# A nanobody against a halobacterial MOSC domain protein

The target, a MOSC domain-containing protein from Halobacteria: MSSDGRVVHIFTAPDTGDDMVEQASVNAVENRGIEGDRYYKGKGIWNEWEEDENNEASEITFIEAEAIEACREDYDIDLEPSDARRNVVTRGVPLNHLVGKQFTVGEAVCEGLNLCEPCGYMQGLVGKGKVAEALKHRGGLDARIVKSGEISRDDAISL

The starting nanobody: QVQLQESGGGLVQAGGSLRLSCAASGSISYIIAMGWYRQAPGKEREQVAGILGDDDTDYADSVKGRFTISRDNDTVYLQMNSLKPEDTAVYYCAAKVYDRGPRVKLKLYWGQGTQVTVSS

Folding the sequences together gives this model.
Amino acid sequence: MSSDGRVVHIFTAPDTGDDMVEQASVNAVENRGIEGDRYYKGKGIWNEWEEDENNEASEITFIEAEAIEACREDYDIDLEPSDARRNVVTRGVPLNHLVGKQFTVGEAVCEGLNLCEPCGYMQGLVGKGKVAEALKHRGGLDARIVKSGEISRDDAISL
Amino acid sequence: QVQLQESGGGLVQAGGSLRLSCAASGSISYIIAMGWYRQAPGKEREQVAGILGDDDTDYADSVKGRFTISRDNDTVYLQMNSLKPEDTAVYYCAAKVYDRGPRVKLKLYWGQGTQVTVSS
């Protein structure tokens, strides 16, 4: 039996460091990312990486709404969903279990690549308390897009 | 580690054709993109043709309509028609690969290059 979660929020930013902008729906594109998003911009055929930069493996990123809510409950940090800087905020999805696994998100199929951890960049942009500590091991999931499709708010996420 | 081996280069008269091949081998997880670059003596390496996934292609303006990139699993091909002296260069295969490790990373690999010489 599959376990169904759902999409609660969708965010994109054109470039790293730009404000995250909420979207009602997006087009997820195989081997690239979400159209209009920073990860998609970096996944062209011709894009190259900097010599000392880690390649950016993420095409799409996820975080549990539950993890964001726990920041307030456990650390008294009032974190907005957009502050997490992930593309898709989920509910009812065990993201940490999805590394190496495929799952359906709306019309798209994704495969988990790596667990996300909060970084100094995220903490610097948000500026709220010790967000990195609050989201340690709960920072979400980096994924790739295996099959293109539309992802909309309230869409099902099937394992 | 991934290794790329080019073949098919050589000497050809202007107007002729060549077909380059590049086979990837080694510890291959998933090759997201493959492509061809070229470098003439004293010039910067330039993009020629690329393929993302199995069928999303792009070409440099200088080769559009003359060159065709295609891919079969871990092998990429470049069909070069209507060759011009300006196409003379060392041609390099490249691949972007999701490499497995403690963290999955996207890495770029290069071949050793194959010489293409187009005579007048």

The target site includes a helix bearing I45, W46, E48 and W49, strands bearing R32, E59, L113, D142 and R144, and neighbouring loops. All structures and binding effects here are computed, not measured. Numbering runs sequentially along each chain, without an antibody scheme. Every swap is in the binder, and the working design is the best so far.

## CDR2 and its neighbours

Binder L52 rests against target N31, R32 and I45, while T57 grazes I45. Would L52A+T57I tighten or loosen the grip? Loosen it, the model predicts. A52 only brushes I45 and I57 finds no partner, so lost leucine bulk is a likely cause.

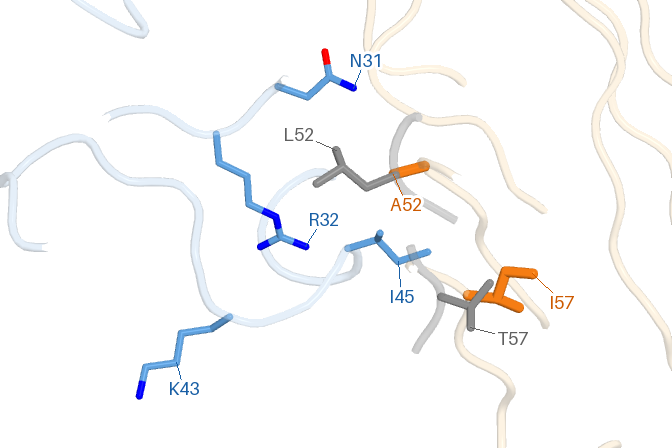
L52A+T57I near target N31, R32 and I45, with old side chains gray, new ones orange and target residues blue. The close-ups each come from a single predicted structure, whose polar contacts are dashed; the text counts only contacts that most of the models share.

Binder I32 touches target N31, G50 skims the helix, Y98 hydrogen-bonds to A57 and E59, and R103 pairs with D142. Imagine a variant with I32D+G50N+Y98R+R103S: how would its affinity compare? It is predicted to be lower. The pose shifts and R98 takes over target D142. Although D32 pairs with target K41, it also sits near E59, and R98 near K41, so like charges may offset the gains.

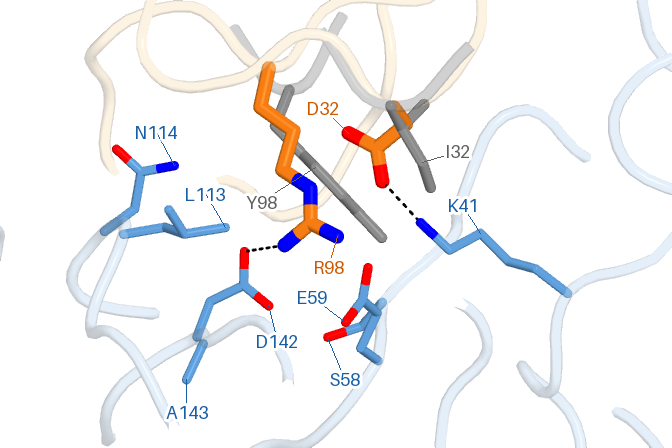
Y98R and I32D near target K41, E59 and D142, with the old binder overlaid on the new pose.

Binder V104 meets target L113 and N114, and K107 grazes N55. Can changing these along with G50 and L52, in G50L+L52S+V104L+K107N, be regarded as beneficial? No, it is predicted to be detrimental. L50 reaches both target tryptophans and L104 broadens its contacts, but the pose shifts and binder Y30, I32 and S52 give up contacts with target N31, which may cost more.

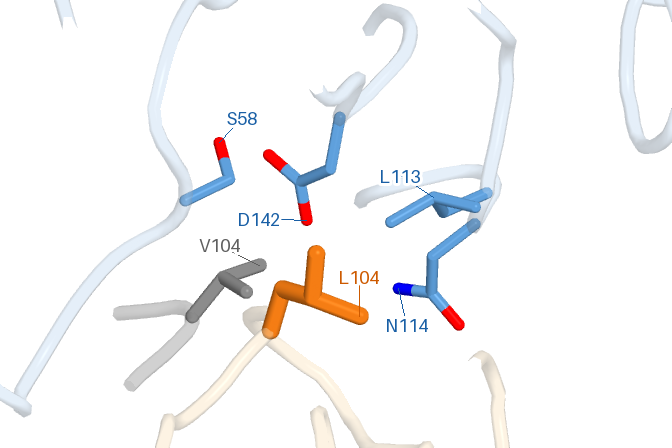
V104L near target S58, L113, N114 and D142, with the old binder overlaid on the new pose.

Binder D56 brushes target I45, and L106 meets K43 and N55. In the model, does G50D+L52G+D56M+L106V tighten or loosen the complex? It loosens it. M56 reaches target R32 and I45, but G52 touches nothing steadily. In the shifted pose, binder Q47 and D58 lose their hydrogen bonds to target W46, plausibly weakening the hold on the helix.

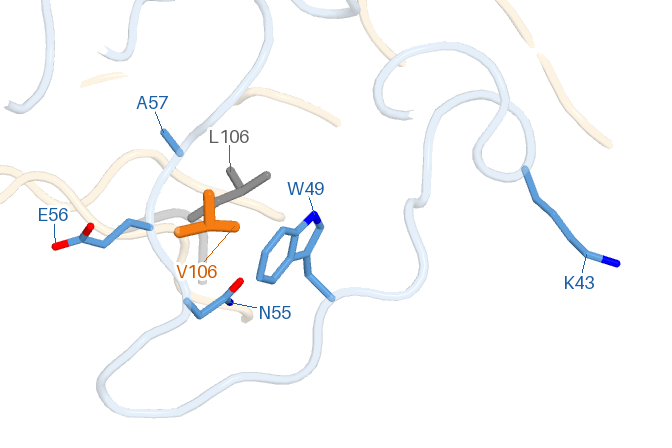
L106V near target K43, N55 and A57.

## CDR1 and CDR3

Binder S29 has no steady partner, and I32 lies against target N31. How does S29Y+I32K change predicted affinity? It raises it. The pose shifts, with Y29 hydrogen-bonding to target E111 and covering L113, while K32 bonds to N31's backbone and forms a salt bridge with E59. Lysine seems suited to this acidic neighbour, though either swap could contribute. This becomes the working design.

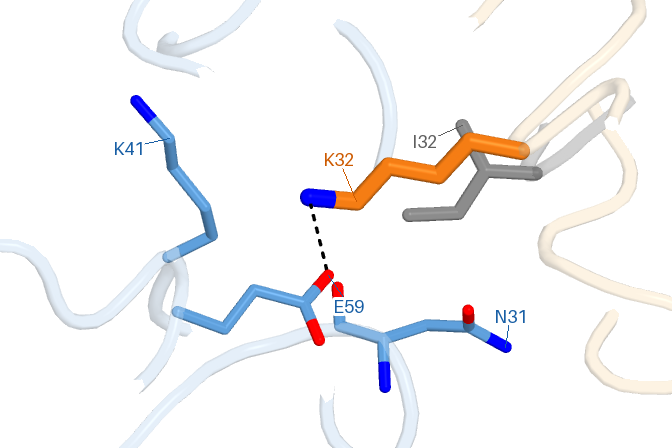
I32K near target N31, K41 and E59.

Binder K96 now leans on target W49, which A94 just reaches. Would A94V+K96S tighten or loosen the grip? Neither, the prediction suggests. V94 settles against W49 as S96 withdraws, perhaps an even trade. The working design stays.

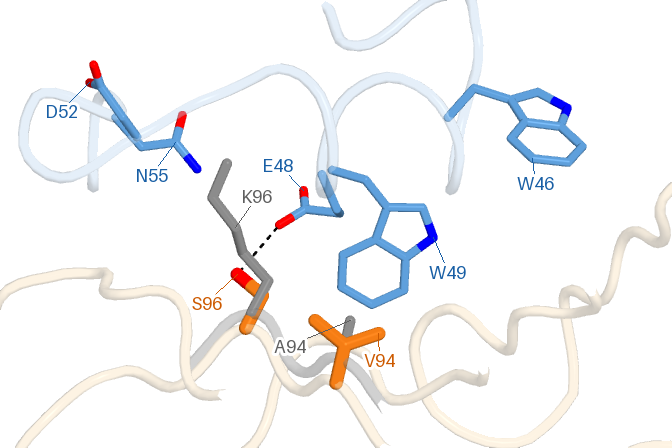
K96S+A94V near target E48 and W49.

Binder T57 and D99 lack steady partners, K96 touches target W49, and V104 has a backbone bond to N114. Imagine T57P+K96R+D99E+V104I: how would affinity compare? It is predicted to be higher. R96 forms a salt bridge with target E48 and bonds to the backbones of E48 and E50, as arginine's multiple hydrogen-bond donors allow. I104 adds packing against target L113, while P57 and E99 remain unengaged. R96 and I104 are the likeliest contributors, and all four swaps enter the working design.

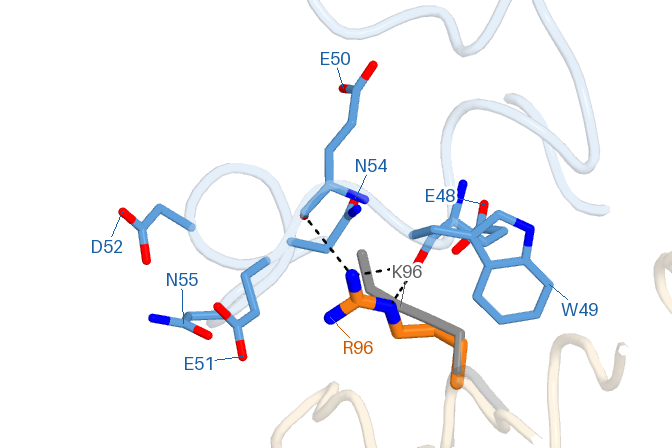
K96R near target E48, W49 and E50.

## Around the helix and strands

Binder L52 now contacts target N31, G44 and I45, and L106 meets N55 and A57. Can L52I+L106V be regarded as beneficial? No, it is predicted to be strongly detrimental. V106 keeps its partners, but I52 loses target G44, and R96 loses its salt bridge to E48. Branching nearer the backbone may fit poorly, though these modest changes hardly explain so large a drop.

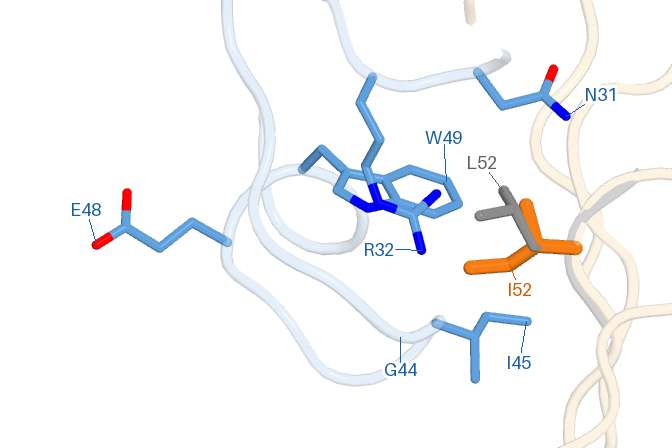
L52I near target N31, G44 and I45.

Binder Y98 bonds to target E59 and lies against L113 and R144, and R103 pairs with D142. Y59 and K105 only skim target W46 and N55, respectively. In the model, does Y59V+Y98D+R103D+K105N tighten or loosen the complex? It loosens it greatly. D98 makes no steady contact and D103 loses the salt bridge, probably because the nearby target acids disfavor more negative charge.

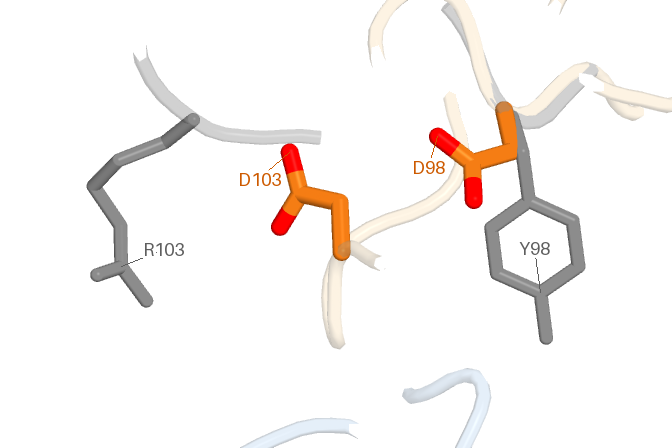
R103D and Y98D, with the old binder overlaid on the new pose and no target residue close enough to draw.

Binder Y30 rests against target R144 and G35 grazes W49. How does changing them together with the well-connected L52 and Y98, in Y30A+G35N+L52E+Y98S, affect predicted affinity? It lowers it sharply. E52 pairs with target R32 and N35 meets W49, but these apparently cannot replace the packing of two aromatic rings and a leucine.

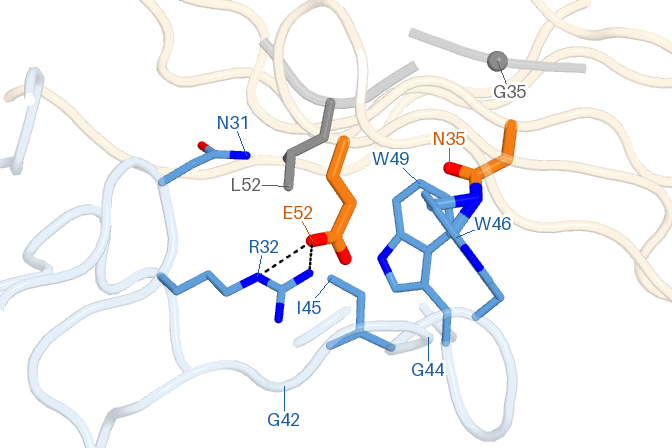
L52E and G35N near target R32, I45 and W49.

Binder Y29 engages target E111 and L113, while G35 sits lightly by W49. Would Y29S+G35N tighten or loosen the grip? Neither, by prediction, so the working design stays. S29 loses both partners and N35 merely brushes target I45. Y29 may therefore matter less than its contacts suggest, unless N35 compensates.

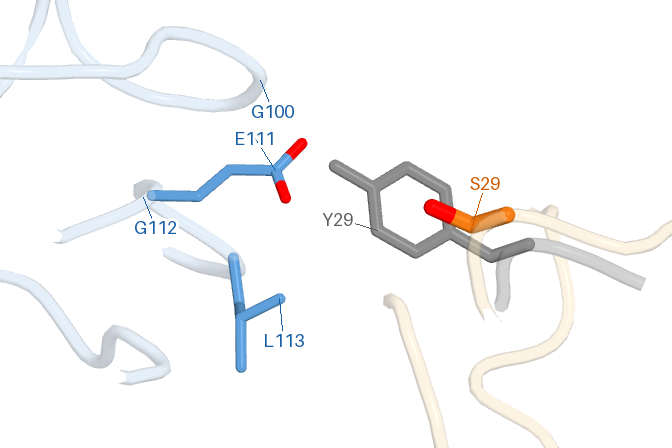
Y29S near target E111 and L113.

Now imagine Y29W+Y30V, replacing the tyrosines that face target E111, L113 and R144. How would affinity compare? It is predicted to be lower. Both positions keep their packing partners, but the hydrogen bond to target E111 disappears, as does R96's salt bridge to E48. Since S29 is tolerated without that hydrogen bond, tryptophan's bulk or the loss of Y30's ring seems a likelier cause.

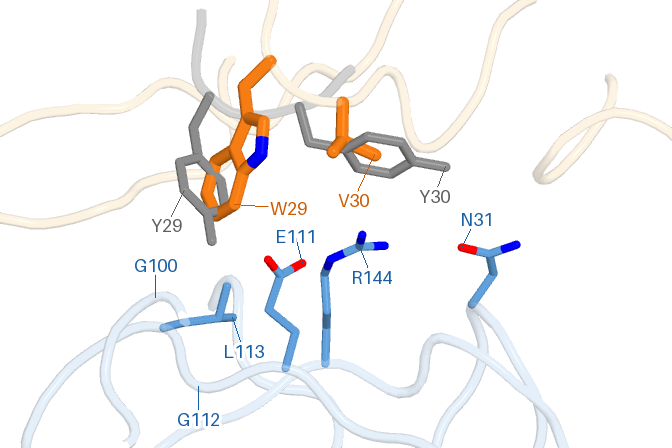
Y29W+Y30V near target E111, L113 and R144.

Binder D56 now pairs with target R32, Y29 and Y98 both touch L113, and K105 grazes N55. Can Y29A+D56A+Y98H+K105G be regarded as beneficial? No, it is predicted to be highly detrimental. The model cannot place this variant reliably, so its contacts offer no explanation. Removing several supports at once may be too much.

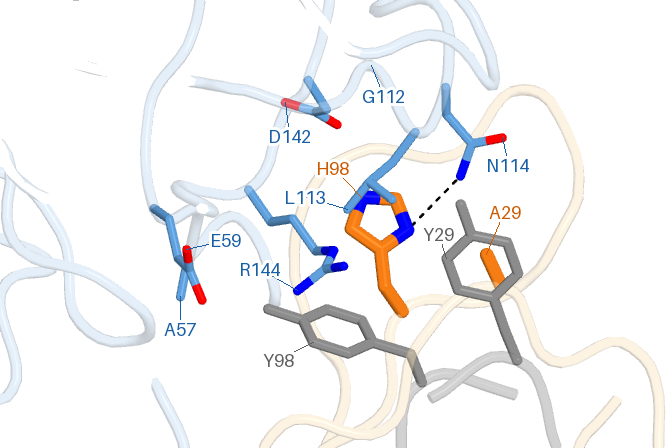
Y98H and Y29A near target E59, L113 and R144.

## The CDR3 base and the flanking loops

Binder R96 holds target E48 and E50, L106 meets N55 and A57, L108 covers W49 and E51, and Y59 brushes W46. In the model, does Y59R+R96Y+L106V+L108F tighten or loosen the complex? It loosens it. Y96 touches target W49 and bonds to N55, and F108 retains only W49. Both salt bridges to target E48, from binder positions 32 and 96, vanish, a plausible cause.

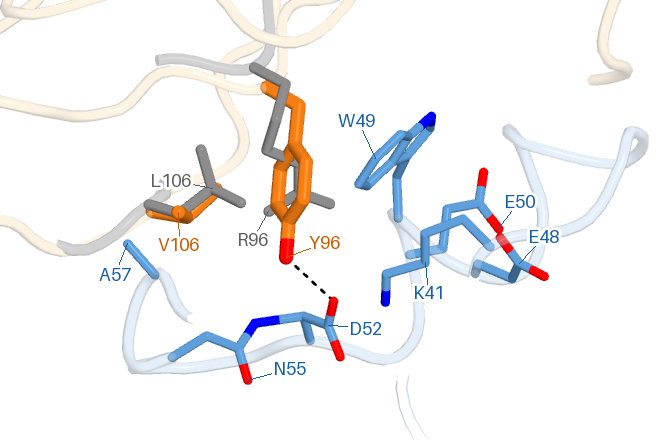
R96Y and L106V near target E48, W49, N55 and A57.

Binder I51 and K105 only graze target I45 and N55, whereas Y30 lies against R144 and L108 against W49 and E51. How does Y30R+I51W+K105Q+L108I change predicted affinity? It lowers it greatly. The pose shifts, R30 bonds to target L113's backbone, W51 just brushes the tryptophans, and I108 loses contact. Lost packing at both ends of the site may be responsible.

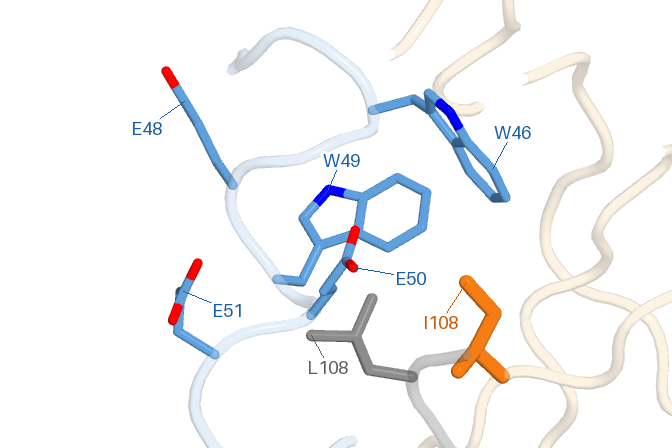
L108I near target W49 and E51.

Binder Y29 and Y30 cover target E111, L113 and R144, G53 skims N31, and D56 pairs with R32. Would Y29I+Y30I+G53L+D56E tighten or loosen the grip? Loosen it considerably, the model predicts. I29 and E56 find no steady partner and I30 hardly reaches target R144. L53 takes target N31 from L52, apparently too little to repay the lost packing and salt bridge.

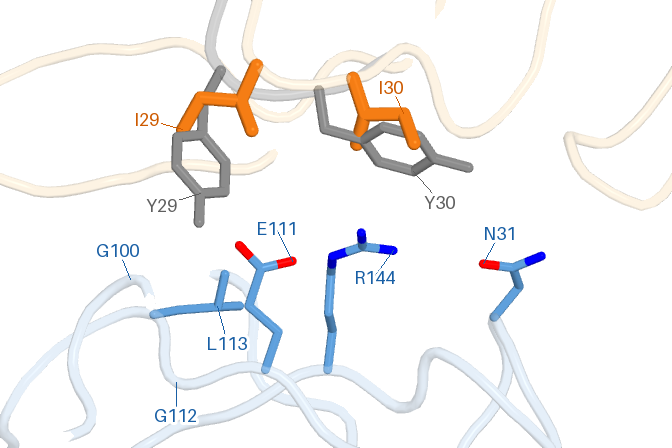
Y29I and Y30I near target E111, L113 and R144.

## The whole interface

The best design carries S29Y+I32K+T57P+K96R+D99E+V104I and is predicted to bind far better than the start, with a confidently modelled interface: QVQLQESGGGLVQAGGSLRLSCAASGSIYYIKAMGWYRQAPGKEREQVAGILGDDDPDYADSVKGRFTISRDNDTVYLQMNSLKPEDTAVYYCAARVYERGPRIKLKLYWGQGTQVTVSS

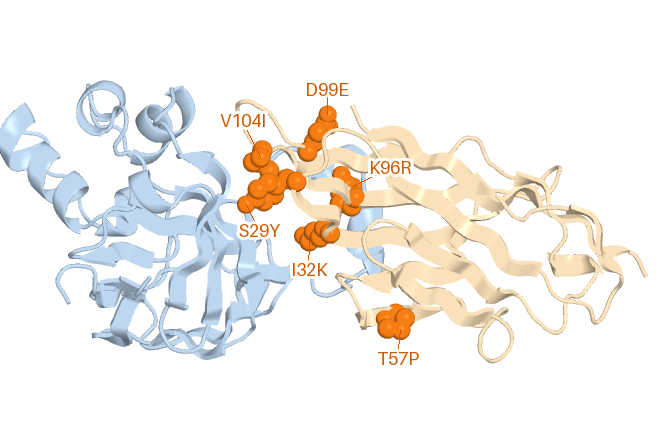
The final complex, with the target pale blue, the binder pale orange and side chains that differ from the start as orange spheres.

Because swaps come in groups, each position's role is an inference. The predictions favor positive side chains facing the target's acids: binder K32 at E48 and E59, R96 at E48, and R103 at D142. Binder D56 supplies the opposite charge for target R32.

They also favor specific packing shapes: binder Y98 against target L113 and R144, Y30 against R144, I104 against L113, and L52 against N31, G44 and I45. Leucine is favored at binder 106 and 108, with L108 joining Y37, Q47 and D58 around target W46 and W49. Binder position 29 appears more forgiving.

The predictions argue against acids at binder 32, 98 or 103, and against replacing Y30, L52 or Y98, since every variant that does so fares worse. Even exchanging an interface leucine for isoleucine or valine deserves caution.